On a heterodisulfide reductase subunit A-like protein from Methanomicrobiales, helices and loops form a patch where two glutamates and a lysine lie among methionines, an isoleucine and a phenylalanine. The binder covering it is an antibody Fv. All structures and binding effects here are computed predictions, not laboratory measurements.

Target: MEISPSPSILMEVYIDRVFCNGCGTCEEMCSMGVFQVNHRTHKAEAIRPQLCIGCFKCREFCPTQAIAPRWIMRVS

Starting design: VH: QVQLVQSGAEVKKPGASVKVSCKAFGYDFTRRAIHWVRQAPGQGLEWVGWIFGGTGMTNYAQKFQGRVTMTRDTSISTAYMELSRLRSDDTAVYYCARFPKFLSDPAIWGQGTMVTVSS VL: DIQMTQSPSSVSASVGDRVTIACRASESVFDLLNWYQQRPGKAPQLLIYAASNLQSGVPSRFSGSGSGTDFTLTINSLQPEDFATYYCQQDFSLPYTFGGGTKLEIK

Co-folded model of the target and the binder:
């Protein structure tokens, strides 16, 4: 993945609700507090996606591979 | 009350193995990871690896790959670290810890387990 | 592996002094830098997480700053209980790594 950190670039975090099993690994591994497991749905949610710094630990350790953080380009 | 309680000190000969336990109290063990960190006498802190309480997924520092095994027993909220083929430079205090979460839970460390490896 | 370098390795100071401790990462860890205090014979205790966030229960005389590769822990108005060893630690990339420590001694 090509990343150019600048004010015009945002991180978007995609969670595939079909594959997510709600185990909470992403919440644990994310040092920036992006994820929280929703108690009602038992699925992970990106509650602070703007804090993502692109370390990808959440994707690496997700047992169902439900998480895909990605950089998006914002037109300024 | 949230705490981590470790097993007692161990004295081992070179070539042996040691297994240290870490029992969690006061939180849902299956939702958090336990990290293992060691400190040789008079030295700094060294990360050994982690195990996620819920899935048992592990990651080890390369230095320990092949000699360390981390397991857990969710029924008693306990994590284990086993280090094999011990040598004198494995003499250290071994800590288990729950690391901090951003805007959430505080860091909690066990009291440490001294492992001494001597002939 | 990301190497963490602390300076100085030790510092002598008096009660009431202002002390700064530096930590440098061999590559950017963004804001994912923690500071710990360790008293002799005790487990480390978290002071600062994510570079500048004070852990609950930690006195306000402690503060952290920096991002990327260069970080600073500051203790304003040193107290007797602050004489300990301080460690920085990155939690951006596995394996997590610690600085070599800074021993703060009473003058």

Binder residues carry H: or L: for the heavy or light chain, and target residues have no prefix. Numbering runs sequentially along each chain.

The first mutant changes F to M at position H:102 in CDR-H3, where the ring rests against the target's M32, G33 and L51. There is reason to expect binding that is neither stronger nor weaker. Methionine keeps the M32 contact and adds a backbone hydrogen bond with S31, perhaps offsetting the lost packing. Edits are kept only when they improve the prediction, so the start remains the best design so far.

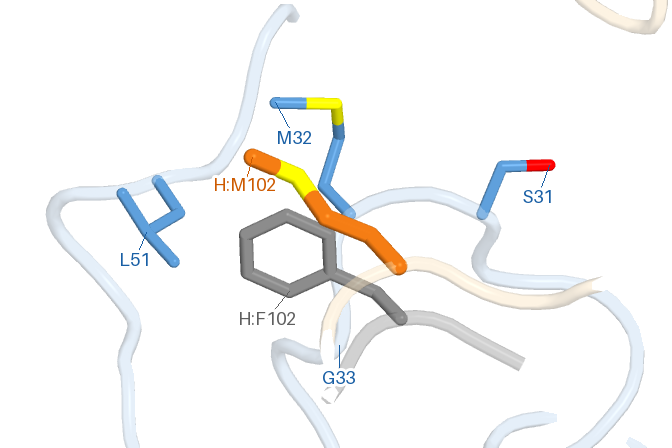
F to M at H:102 near S31, M32, G33 and L51, with the old side chain gray, the new one orange and target residues blue. Throughout, dashed lines are the polar contacts of just the one model drawn; the text counts only contacts that most of the models share.

The next mutant pairs F to A at the same position with F to V at position L:30, which touches I53 from CDR-L1. The modeled complex is essentially unaffected. Alanine only grazes S31, while valine still reaches I53, suggesting that neither ring is essential.

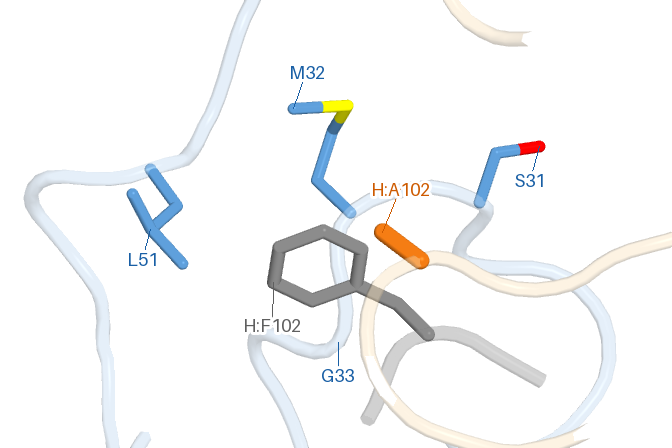
F to A at H:102, with S31, M32, G33 and L51.

K to Q at position H:101 replaces a CDR-H3 lysine lying against E27. Predicted binding stays level. Glutamine hydrogen-bonds to E28 and the backbone of E27, so a neutral donor can apparently stand in for the charge.

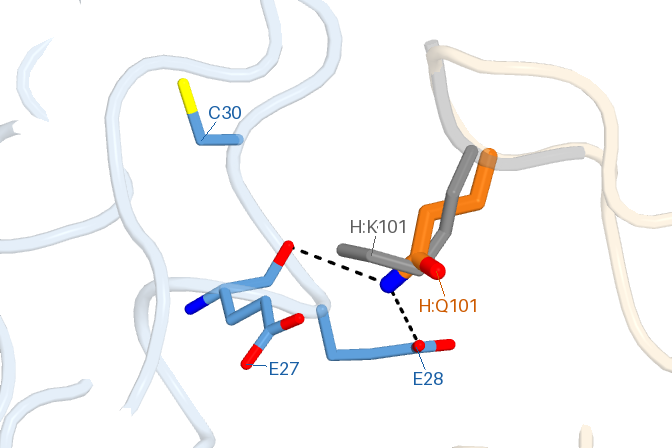
K to Q at H:101, with E27, E28 and C30.

In CDR-L1, D to I at position L:31 replaces an aspartate with no lasting target contact. We can expect stronger binding. Isoleucine settles against M32 and I53, and CDR-H3 gains hydrogen bonds to C30 and R48. A nonpolar side chain probably suits those two greasy neighbors better than a carboxylate. This becomes the best design so far.

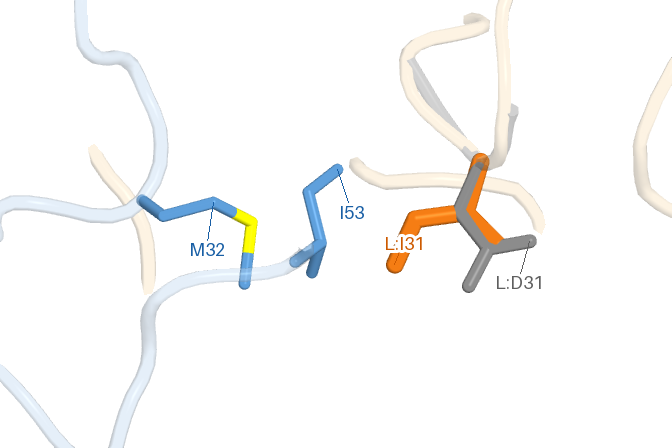
D to I at L:31 beside M32 and I53, with the old binder overlaid on the new pose.

R to Y at position H:32 changes a CDR-H1 arginine that forms a salt bridge with E28. In the model, the complex is destabilized. Tyrosine hardly reaches E28, and H:K101 loses two hydrogen bonds to the target's backbone. The missing charge pairing is a likely cause.

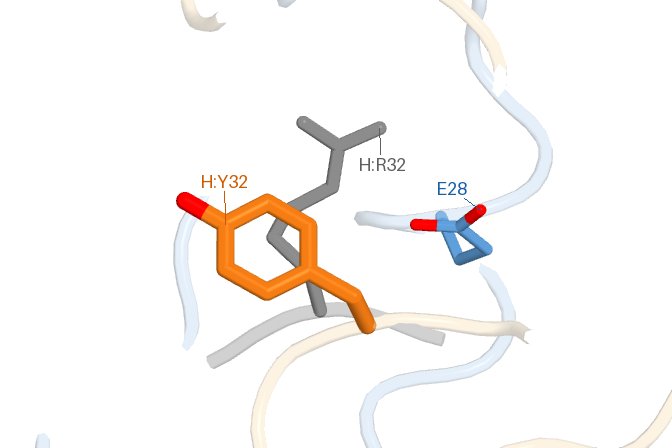
R to Y at H:32, beside E28.

In CDR-L3, L to K at position L:94 replaces a leucine nestled against M29 and F61. Predicted binding drops. Lysine finds no steady partner, presumably because its charged tip prefers water to this nonpolar surface.

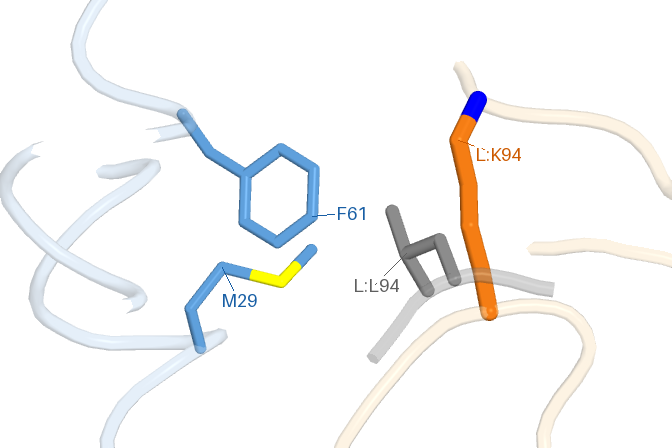
L to K at L:94, with M29 and F61.

G to A at position H:53 adds a methyl group to a CDR-H2 residue with no consistent target contact. Binding is expected to be much the same. Alanine also stays clear of the target, and a few contacts lost elsewhere seem to cost little.

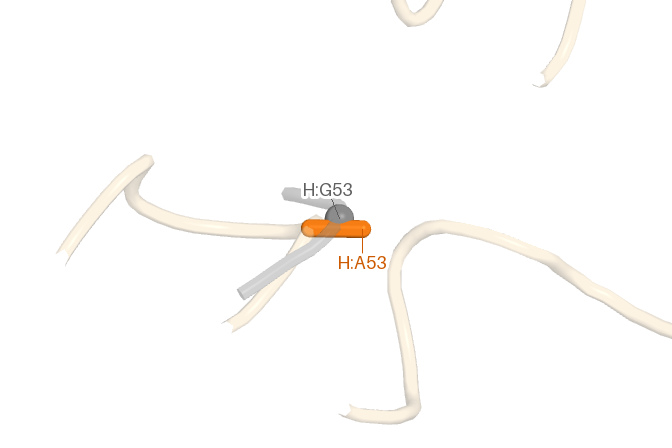
G to A at H:53, with the old binder overlaid on the new pose and no target residue close enough to draw.

Another mutant combines K to N at position H:101 with F to E at position L:92. The lysine touches G33 and hydrogen-bonds to the backbones of E27 and C30, while the CDR-L3 phenylalanine covers C55 and K57. The modeled complex is greatly destabilized. No reliable binding arrangement emerges, so contacts cannot explain the result or assign blame to either edit.

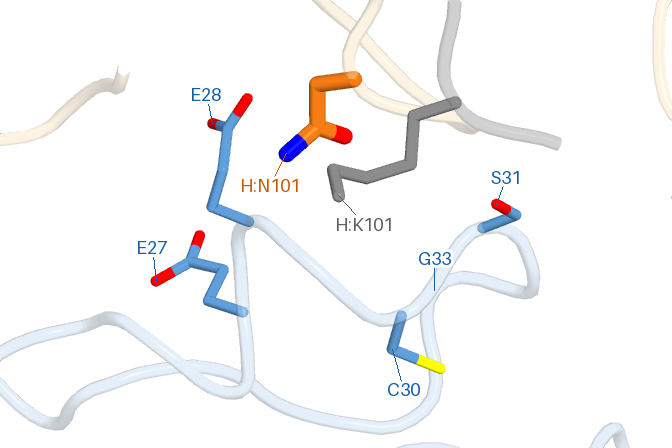
K to N at H:101, with E27, E28, C30, S31 and G33.

L to A at position L:32 comes with D to Y at position L:91. The leucine touches M32 and I53, and the aspartate makes a backbone hydrogen bond to K57. Computed binding holds steady. Alanine makes only glancing contacts, but tyrosine keeps the K57 bond and engages S31, possibly making up the difference.

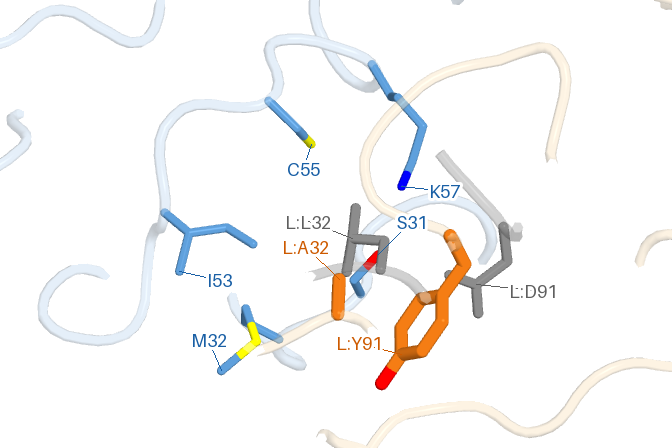
L to A at L:32 and D to Y at L:91, with S31, M32, I53 and K57.

L to I at position L:32 reshapes that same leucine beside M32 and I53. There is little reason to expect stronger or weaker binding. Isoleucine keeps both partners and also meets S31, consistent with two similar side chains doing one job.

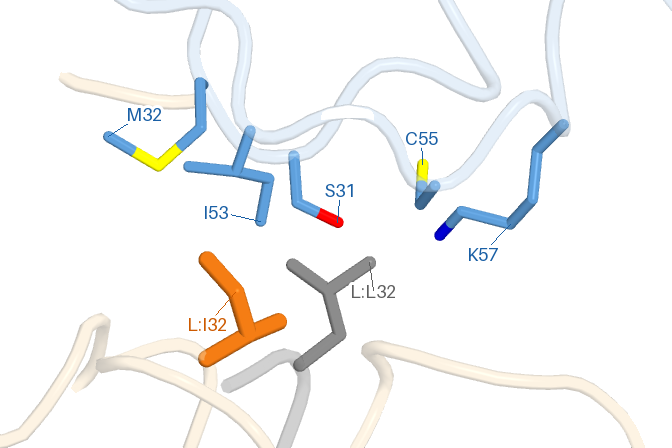
L to I at L:32, near S31, M32 and I53.

Next, K to D at position H:101 joins F to L at position L:92, replacing the lysine at E27, C30 and G33 and the ring over C55 and K57. The modeled complex is sharply destabilized. Aspartate puts a negative charge close to E27, and leucine merely brushes I53, C55 and K57. Repulsion and lost packing may both contribute.

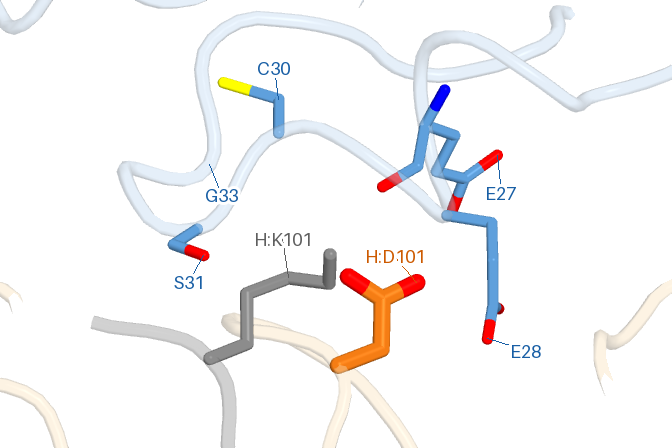
K to D at H:101, with E27, E28, C30, S31 and G33.

L to Q at position L:32 and F to Y at position L:92 alter the leucine against M32 and I53 and the ring against C55 and K57. Predicted binding stays about level. Glutamine trades nonpolar contacts for a hydrogen bond to S31, while tyrosine preserves the ring's packing, which may explain the tolerance.

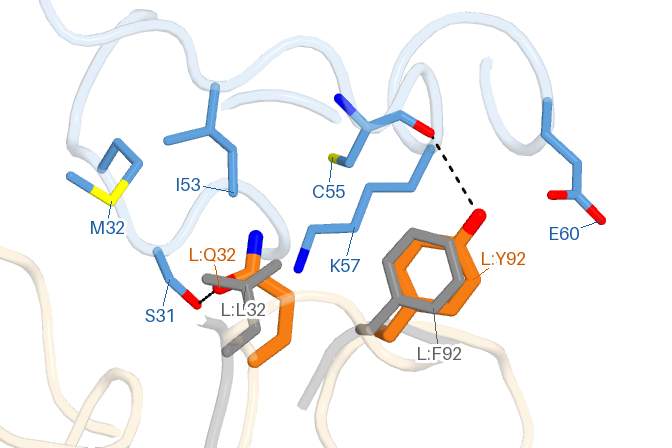
L to Q at L:32 and F to Y at L:92, with S31, M32, I53, C55 and K57.

Two CDR-H3 neighbors trade places with F to L at position H:102 and L to F at position H:103. The old phenylalanine touches M32 and L51 and bonds through its backbone to S31 and R48, while the old leucine only skims R48. There is reason to expect tighter binding. H:L102 retains S31 and M32, and H:F103 lies against R48 and L51. The pair seems to spread the packing over both positions, though neither edit can be credited alone. Both join H:102's light-chain counterpart on M32, L:I31, in the best design so far.

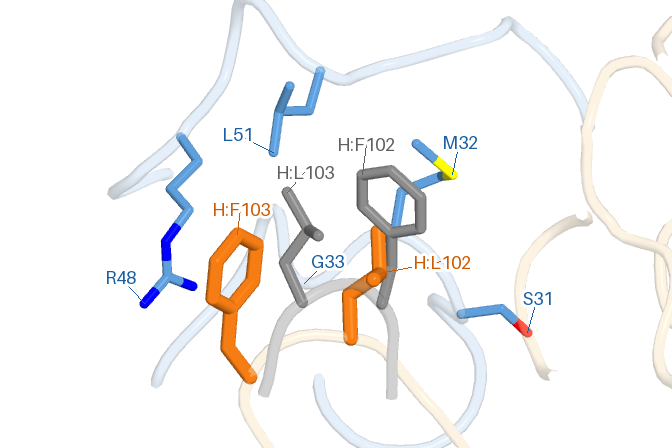
F to L at H:102 and L to F at H:103, with S31, M32, R48 and L51.

L to F at position L:94 changes a leucine that now touches just F61. In the model, the complex is stabilized. Phenylalanine reaches M29, K57 and F61, probably because its broad ring covers more of this largely nonpolar surface. The edit is carried forward.

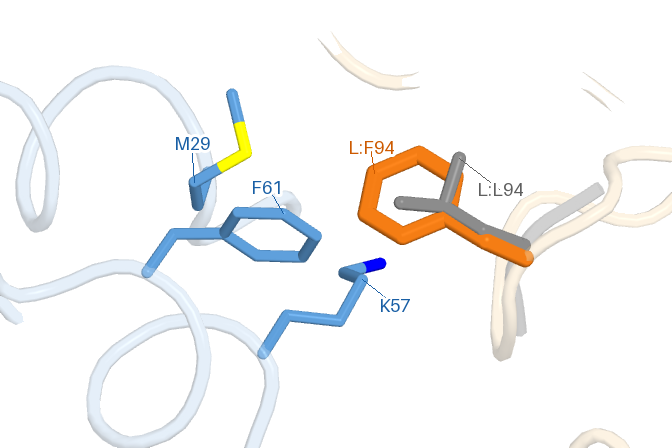
L to F at L:94, with M29, K57 and F61.

In CDR-H2, W to T at position H:50 replaces a tryptophan that also leans on M29 and F61. Predicted binding falls. Threonine makes no steady contact, and although nearby loop residues gain some, H:R32 loses its salt bridge to E28. The large ring may both supply packing and help seat the heavy chain.

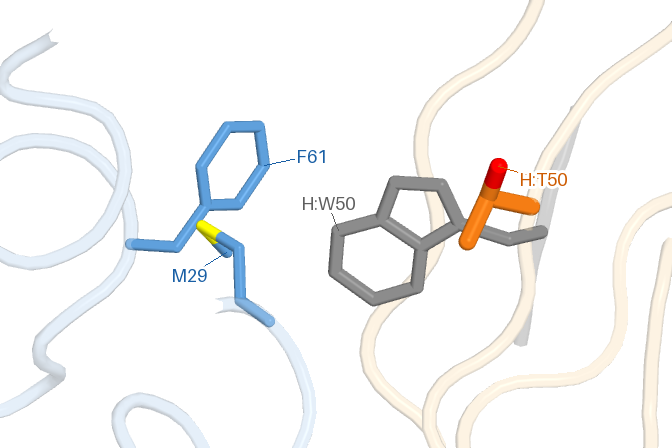
W to T at H:50, with M29 and F61.

T to F at position H:58 enlarges a CDR-H2 residue at the fringe of F61. Binding is expected to be about unchanged. Phenylalanine likewise scarcely meets F61, so its extra bulk appears to go unused.

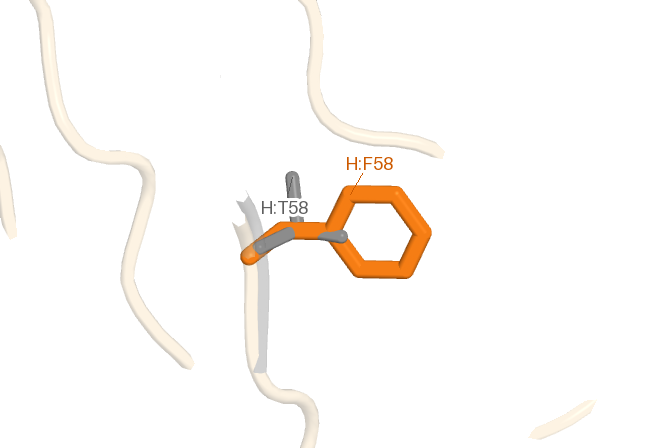
T to F at H:58, with no target residue close enough to draw.

The best design overall carries D to I at L:31, F to L at H:102, L to F at H:103 and L to F at L:94. It is predicted to bind far better than the start, with a confidently modeled interface.

Final design: VH: QVQLVQSGAEVKKPGASVKVSCKAFGYDFTRRAIHWVRQAPGQGLEWVGWIFGGTGMTNYAQKFQGRVTMTRDTSISTAYMELSRLRSDDTAVYYCARFPKLFSDPAIWGQGTMVTVSS VL: DIQMTQSPSSVSASVGDRVTIACRASESVFILLNWYQQRPGKAPQLLIYAASNLQSGVPSRFSGSGSGTDFTLTINSLQPEDFATYYCQQDFSFPYTFGGGTKLEIK

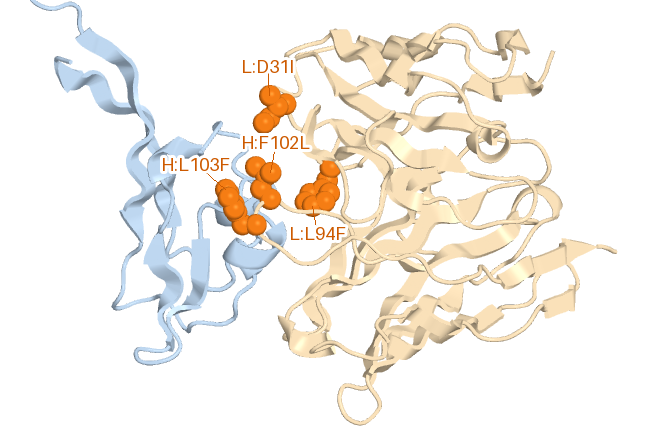
The whole final complex, with the target pale blue, the binder pale orange and side chains that differ from the start as orange spheres.

Against this target, the predictions favor nonpolar coverage in three places: large aromatics at H:50 and L:94 over M29 and F61, isoleucine at L:31 beside M32, and leucine and phenylalanine together at H:102 and H:103 across M32, R48 and L51. Facing E27 and E28, they favor arginine at H:32 and a long hydrogen-bond donor, lysine or glutamine, at H:101. An aromatic at L:92 looks prudent, although that position is never edited alone. There is more latitude at L:32 and H:102, and H:53 and H:58 tolerate the larger residues tried.

The predictions argue against lysine at L:94, a small residue at H:50 and giving up the H:32 salt bridge. Least favored of all is a short polar or acidic side chain at H:101 combined with loss of the ring at L:92.